Tuning a nanobody against a bacterial response regulator domain

The target is a bacterial protein containing a response regulatory domain, and the sequence used here may cover only that domain.

Target sequence: MDGKHVVLVGHCGPDSFILTHAVRSAVPDAHVSLNTDEKQLWQSPADLLLVNRVLDGWYEDDSGLRLIREARKRGVPAMLISNFPEAQTEAEQAGASPGFGKSEVRSDKARRAIRSALGLEESGDADA

The site combined a helical stretch with a neighbouring strand and nearby loops. The binder was a nanobody, numbered here sequentially along its chain rather than by an antibody scheme.

Starting nanobody: QVQLQESGGGSVQPGGSLTLSCAASGYTFSDLSFGWFRQAPGKENEGVAAIWSSGGGTTYADSVKGRFTISRDNAKDTVYLRMNSLKPEDTAIYYCASLRIDRYTRGITEYWGQGTQVTVSS

Predicted structure:
């Protein structure tokens, strides 16, 4: 049985390190990869995209919200990584799963958000 | 297969300094990114600092900015965490971690050290 594939979209290297740890803390057997090129983003299947609000890499523009909208059109689950509440509201209105920011990366909320977006629904409060 | 070994932990009084080292082997050092994580008693593992592969940047947790510095020495295959102005809340087991990105698949693999204890108390 193949594990879930989570793609980190448009994050700088150090942030990618911390996000990889957060994803694997939530889903220990997840396959995690880094995308920095928009042409390559849609060529491989992904179970969840963690999209930076301001994209770092080779993209049409630097807007993570644009990629959230594109992911919605393609039926690919996605969430926005941002500390800004207004940006998270915009992303959810565009069809994203609830996201989190770097300040929340180690929280139970972030773990639950990742698992819920993957359809794994093992909430932290029920994990007993 | 990347192997990581931390050293330099110990006990120090508040306001003191320590430098942690992480020796890496089993892969081309300059291609690896590194981070320091810590786990205090009864708390979750916390990312402290990270340094990207050759020529890359660094990031720090807000709680350590201005006090801790991550660096790497590619000639010695070693990553350092210089910790200044230490506080009791810095007491934790500190882990070195390494991140490798596969050139073709872009898949990410993490490697972890065994940890080294840092204790800050009067």
């Amino acid at each position: 049985m193949d594990g879930k594939h989570v793609v980190l979209v448009g994050h700088c290297g150090p942030d990618s390190f911390i996000l990889t740890h957060a994803v694997r803390s939530a889903v220990p057997d997840a396959h995690v990869s880094l995308n920095t090129d928009e042409k390559q983003l849609w060529q491989s299947p992904a179970d969840l995209l963690l999209v930076n609000r301001v994209l770092d890499g080779w993209y049409e523009d630097d807007s993570g919200l644009r990629l959230i909208r594109e992911a919605r059109k393609r039926g690919v689950p996605a969430m926005l990584i941002s500390n800004f509440p207004e940006a998270q509201t915009e992303a959810e209105q565009a069809g994203a799963s609830p996201g989190f920011g770097k300040s929340e990366v180690r929280s139970d909320k972030a773990r639950r958000a990742i698992r819920s977006a993957l359809g794994l629904e093992e909430s932290g409060d029920a994990d007993a | 297969q990347v192997q990581l070994q931390e050293s330099g932990g110990g006990s120090v009084q508040p306001g003191g300094s320590l430098t942690l080292s992480c020796a890496a082997s089993g892969y081309t050092f300059s291609d690896l990114s590194f981070g320091w994580f810590r786990q205090a008693p009864g708390k979750e593992n916390e990312g402290v600092a990270a340094i990207w592969s050759s020529g890359g940047g660094t990031t720090y947790a807000d709680s350590v900015k201005g006090r801790f510095t991550i660096s790497r020495d590619n000639a010695k295959d070693t990553v350092y965490l210089r910790m200044n102005s230490l506080k009791p809340e810095d007491t934790a087991i500190y882990y070195c971690a390494s991140l490798r990105i596969d050139r073709y698949t872009r898949g990410i693999t993490e490697y972890w050290g065994q940890g080294t204890q840092v204790t800050v108390s009067s």

The target's helix presented Gly13, Pro14, Phe17, Ile18, Thr20, His21 and Arg24, and its strand presented Val32, Ser33 and Leu34. All three of the nanobody's CDR loops and part of its framework met the helix, while CDR3 also ran along the strand. Each mutant was made from the best design so far, the incumbent, and compared with it. All structures and outcomes were computed, and none was confirmed by experiment.

1. Thr59Phe, in CDR2, left predicted binding essentially unchanged. The threonine had rested against target Pro14, whereas the phenylalanine lay against Ile18. Trading one nonpolar contact for another may have been an even exchange, and the starting design remained the incumbent.

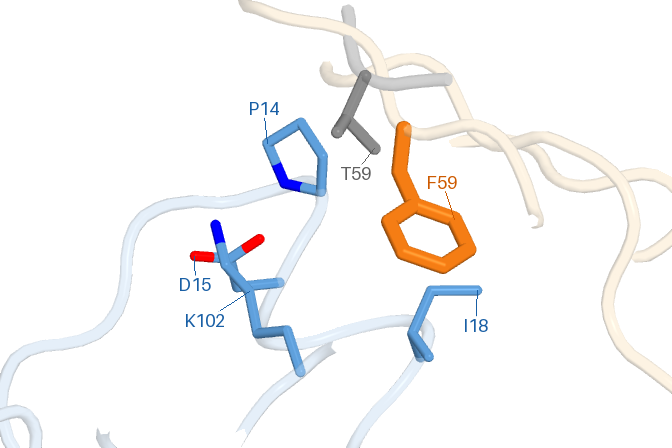
Thr59Phe near target Pro14, Asp15 and Ile18, with the old side chain in gray, the new one in orange and target residues in blue. These views use one predicted model apiece and draw its polar contacts as dashes; the text follows the consensus of the predictions, so the two can differ.

2. Glu110Lys, in CDR3, was predicted to destabilize the complex severely. The glutamate had touched target Thr20, but the mutant could not be placed reliably and was dropped. The swap reversed a charge near target Arg24, so repulsion was a plausible cause.

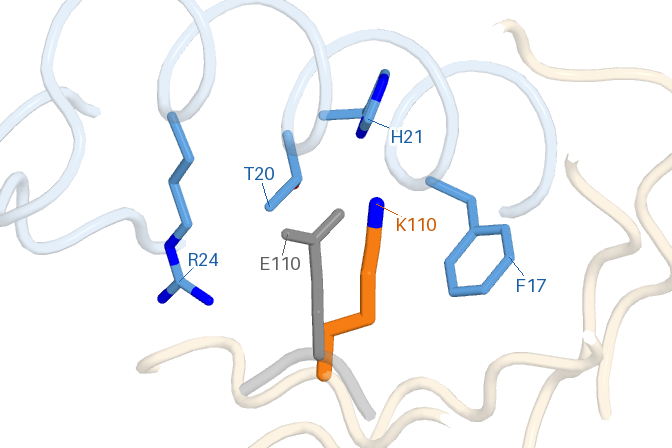
Glu110Lys beside target Phe17, Thr20, His21 and Arg24.

3. With Thr59Ser in CDR2 and Leu99Pro in CDR3, predicted affinity decreased. Thr59 had contacted target Pro14 and Leu99 had contacted Phe17, while the mutant's position was uncertain. Proline could have bent the loop and removed a useful hydrophobic surface, though the two effects could not be separated. Neither swap was kept.

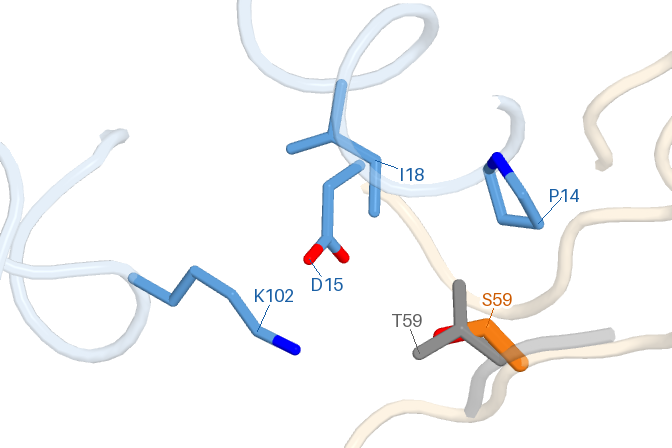
Thr59Ser near target Pro14, Asp15 and Ile18, with the mutant laid onto the earlier design's pose.

4. Ser33His, in the binder's CDR1, improved predicted binding. Both side chains touched target Phe17, so no new partner explained the gain. The histidine ring may have offered that aromatic residue a broader surface than serine could. This mutant became the incumbent.

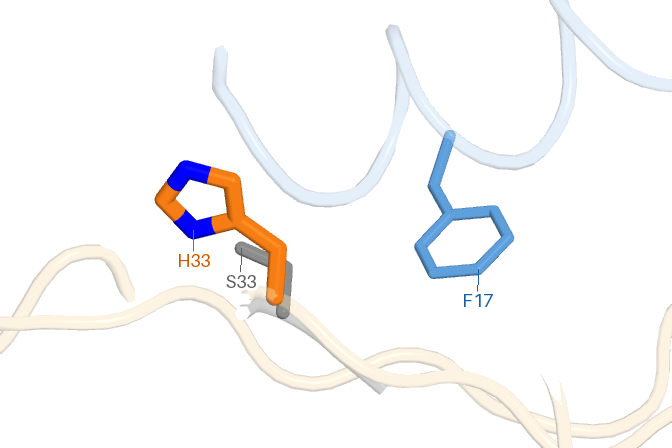
The binder's Ser33His swap next to target Phe17.

5. Predicted binding was far weaker after Gly35Asn, in CDR1. The glycine had only grazed target Phe17, and the mutant yielded no dependable complex. Glycine has no side chain, so it may have left room for the ring that asparagine took away. Gly35 stayed.

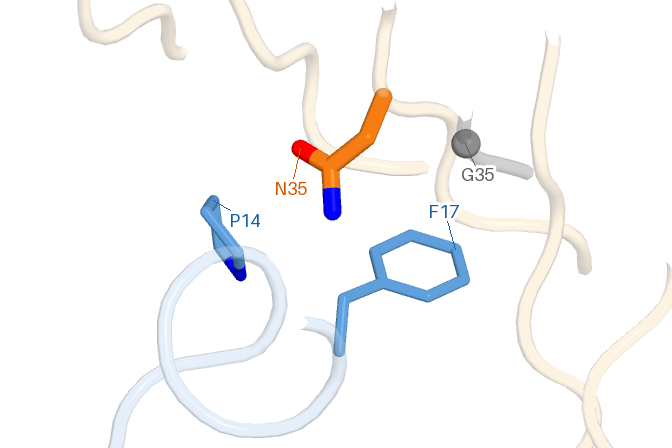
Gly35Asn with target Pro14 and Phe17.

6. Arg106Val, in the binder's CDR3, sharply reduced predicted affinity. The arginine had paired backbone to backbone with target Leu34, and its side chain had also hydrogen bonded to that residue's backbone. Valine preserved the backbone pairing and nestled against Leu34 but lost the side-chain bond. Nonpolar contact was apparently a poor substitute, and the arginine was retained.

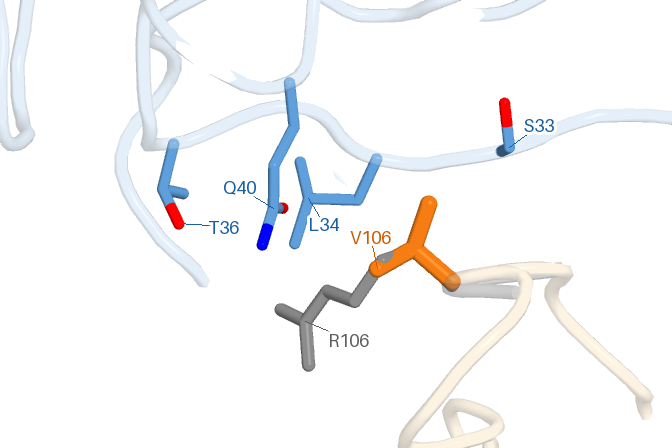
The binder's Arg106Val swap beside target Ser33, Leu34 and Thr36.

7. Together, the CDR3 swaps Arg106Lys and Gly107Pro were predicted to destabilize the complex greatly. The incumbent's arginine had hydrogen bonded to target Leu34, and its glycine had brushed target Val32 and Ser33. The mutant had no trustworthy placement and was discarded. Keeping the positive charge was not enough here, though the fault could have lain with lysine, with proline's rigid backbone or with both.

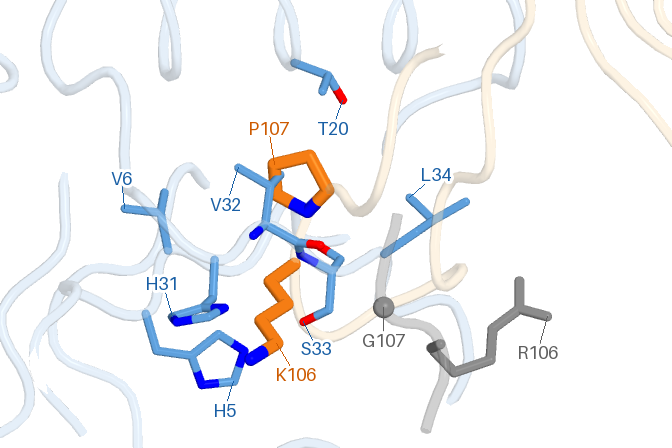
Arg106Lys and Gly107Pro near target His31, Val32, Ser33 and Leu34, with the mutant laid onto the earlier design's pose.

8. Glu110Leu, in CDR3, increased predicted affinity. In the incumbent, the glutamate had touched target Thr20 and formed a salt bridge with Arg24. Leucine gave up the bridge, kept Thr20 and reached Phe17, while framework Asn45 gained a hydrogen bond to target His21. Covering the aromatic ring seemed to be worth more than the charge pair, and leucine brought none of lysine's likely repulsion. The swap joined His33 in the new incumbent.

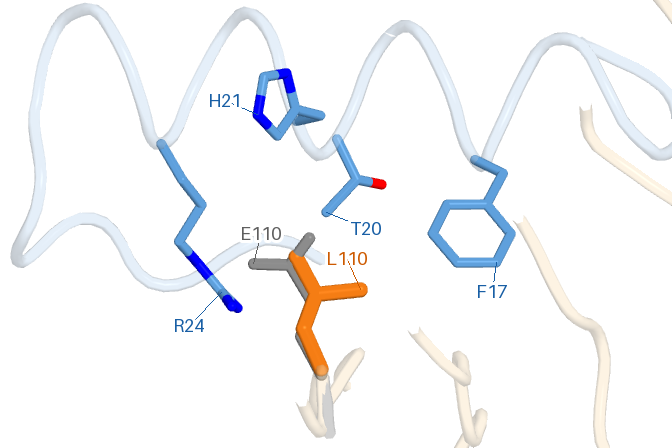
Glu110Leu beside target Phe17, Thr20, His21 and Arg24.

9. Combining Trp52Leu in CDR2 with Arg106Met in CDR3 made predicted binding much weaker. The tryptophan had covered target Gly13 and Pro14, and the arginine had bonded to Leu34. The mutant's arrangement was too uncertain to read. Leucine offers less surface and methionine cannot donate arginine's side-chain hydrogen bond, so either could have been responsible. Both were dropped.

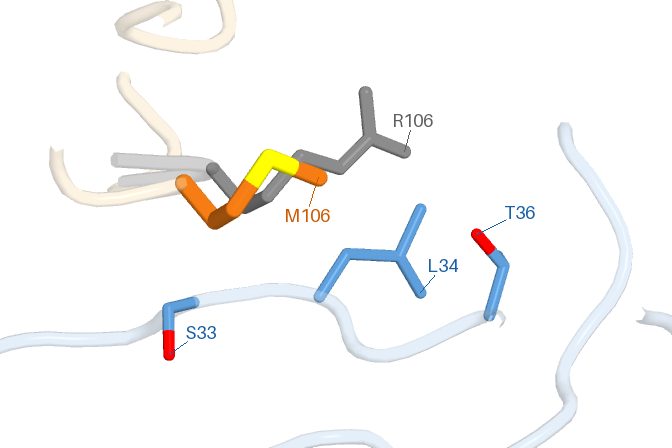
The binder's Arg106Met swap with target Ser33, Leu34 and Thr36.

10. Gly35Leu, in CDR1, caused a large drop in predicted affinity. Where glycine had scarcely met target Phe17, leucine pressed against both Pro14 and Phe17. Other contacts shifted too: binder Glu44, Leu110 and Trp112 gained target Arg106, His21 and Phe17 respectively, while binder Phe37 and Asn45 lost their contact and hydrogen bond with His21. The added bulk may have pushed the interface into a poorer fit, and the incumbent stood.

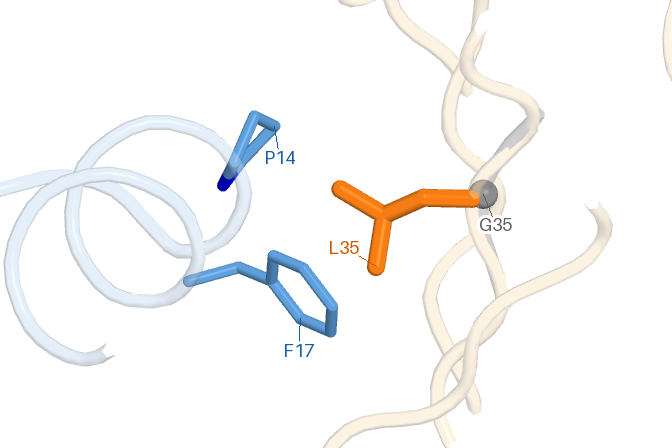
Gly35Leu near target Pro14 and Phe17, with the old binder laid onto the new pose.

11. Predicted binding was about the same with Ala50Val, in CDR2. Valine kept alanine's contacts with target Pro14 and Phe17 and added Ile18. Binder His33 and Trp52 picked up contacts with Phe17 that this incumbent's model lacked, but Asn45 lost its hydrogen bond to target His21. The gains and the loss may have cancelled, and the incumbent kept its alanine.

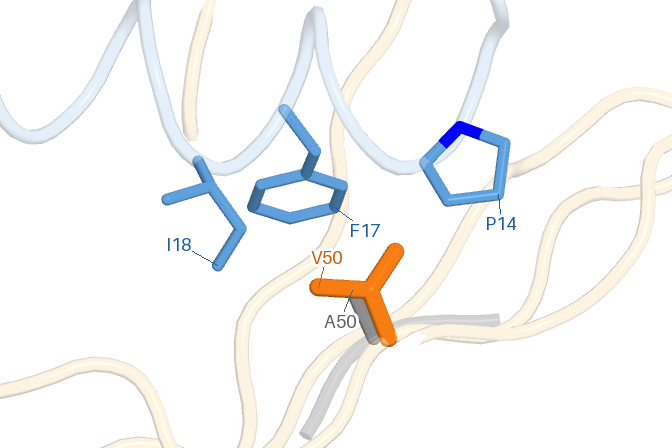
Ala50Val among target Pro14, Phe17 and Ile18.

12. Gly35Arg, in CDR1, greatly reduced predicted binding. Glycine's light touch on target Phe17 gave way to a complex that could not be modelled with confidence. Polar, hydrophobic and charged replacements had now all fared badly, which pointed to a lack of space at this position. The swap was rejected.

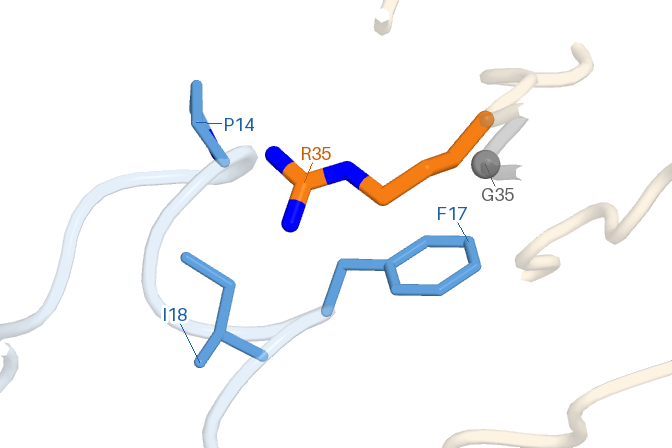
Gly35Arg with target Pro14, Phe17 and Ile18.

13. Ala97Met, at the base of CDR3, was predicted to destabilize the complex substantially. Methionine kept alanine's contact with target Phe17 and extended to His21. However, binder Leu110 came away from Phe17, and Asn45 lost its bond to His21. The longer side chain probably crowded its neighbours, and Ala97 stayed.

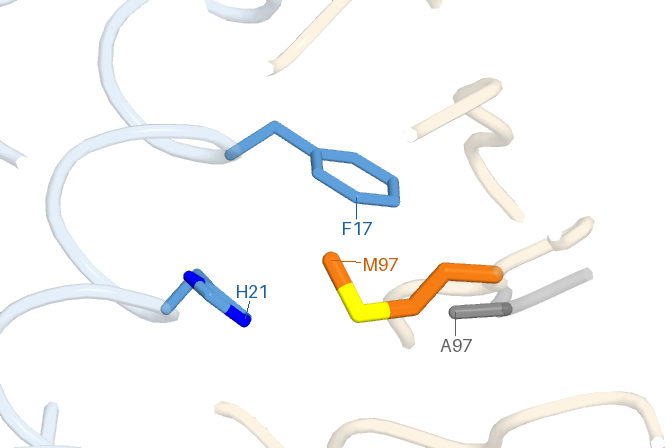
Ala97Met beside target Phe17 and His21.

14. Ala50Phe, in CDR2, weakened predicted binding. The new ring kept target Phe17 and reached Ile18 but gave up Pro14. Binder Leu110 gained contact with target His21, while Asn45 lost its hydrogen bond there. Since valine had been tolerated despite losing the same bond, excess size was the likelier problem. The incumbent did not change.

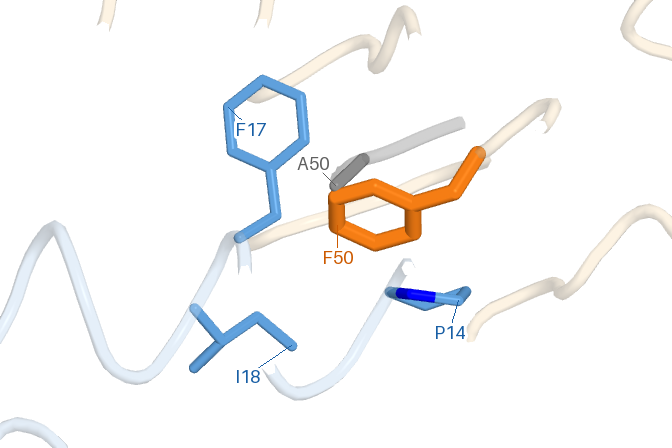
Ala50Phe among target Pro14, Phe17 and Ile18.

15. Ala50Val and Thr59Phe, made together in CDR2, were predicted to stabilize the complex. Valine added target Ile18 to its Pro14 and Phe17 contacts, and position 59 switched from Pro14 to Ile18. Binder His33 and Trp52 gained Phe17, and this time Asn45 kept its hydrogen bond. Each swap had been neutral alone, which suggested that they cooperated around Ile18, although Thr59Phe had been tested alone only in the starting design. Both were kept.

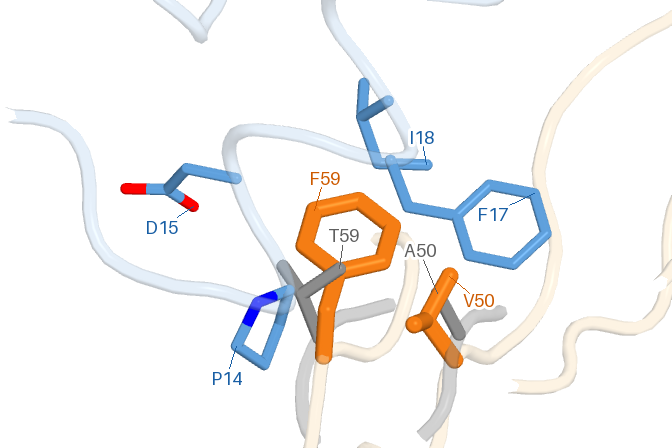
Ala50Val and Thr59Phe with target Pro14, Asp15, Phe17 and Ile18.

That mutant was the best design overall, carrying Ser33His, Ala50Val, Thr59Phe and Glu110Leu. Its predicted binding was far stronger than the starting nanobody's, and its interface was modelled with confidence.

Final nanobody: QVQLQESGGGSVQPGGSLTLSCAASGYTFSDLHFGWFRQAPGKENEGVAVIWSSGGGTFYADSVKGRFTISRDNAKDTVYLRMNSLKPEDTAIYYCASLRIDRYTRGITLYWGQGTQVTVSS

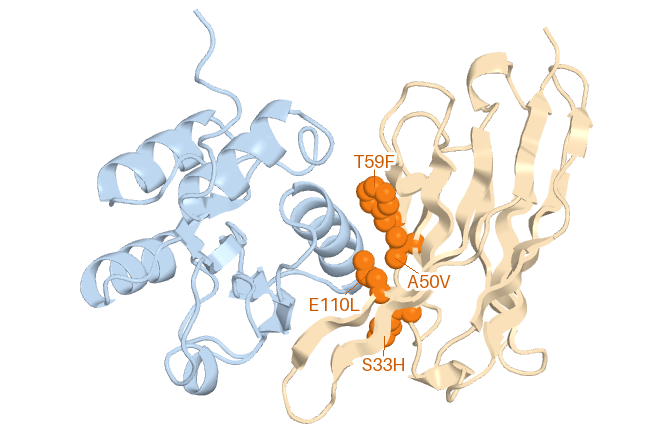
The final complex, with the target in pale blue, the binder in pale orange and the side chains that differ from the start as orange spheres.

The predictions favored a binder that surrounded target Phe17 with fitted, largely nonpolar surfaces: a histidine ring at 33, aromatics at 37 and 52, valine at 50 and leucines at 99 and 110. Phe59, paired with Val50, extended that cover to target Ile18, while Phe37, Asn45 and Trp112 met target His21. Along the strand, the favored design paired the backbones of binder Arg106 and Ile108 with target Leu34 and Val32, and kept arginine's hydrogen-bonding side chain. The roles of positions 37, 45, 108 and 112 rested on modelled contacts alone, since they were never varied.

The predictions argued against replacing Gly35, putting a long side chain at 97 or an aromatic ring at 50, placing a positive charge at 110, or exchanging the binder's Arg106 for a nonpolar residue. Prolines in CDR3 and a smaller residue at 52 also looked risky, though they were tried only alongside other swaps. Added hydrophobic surface was favored only where there appeared to be room for it.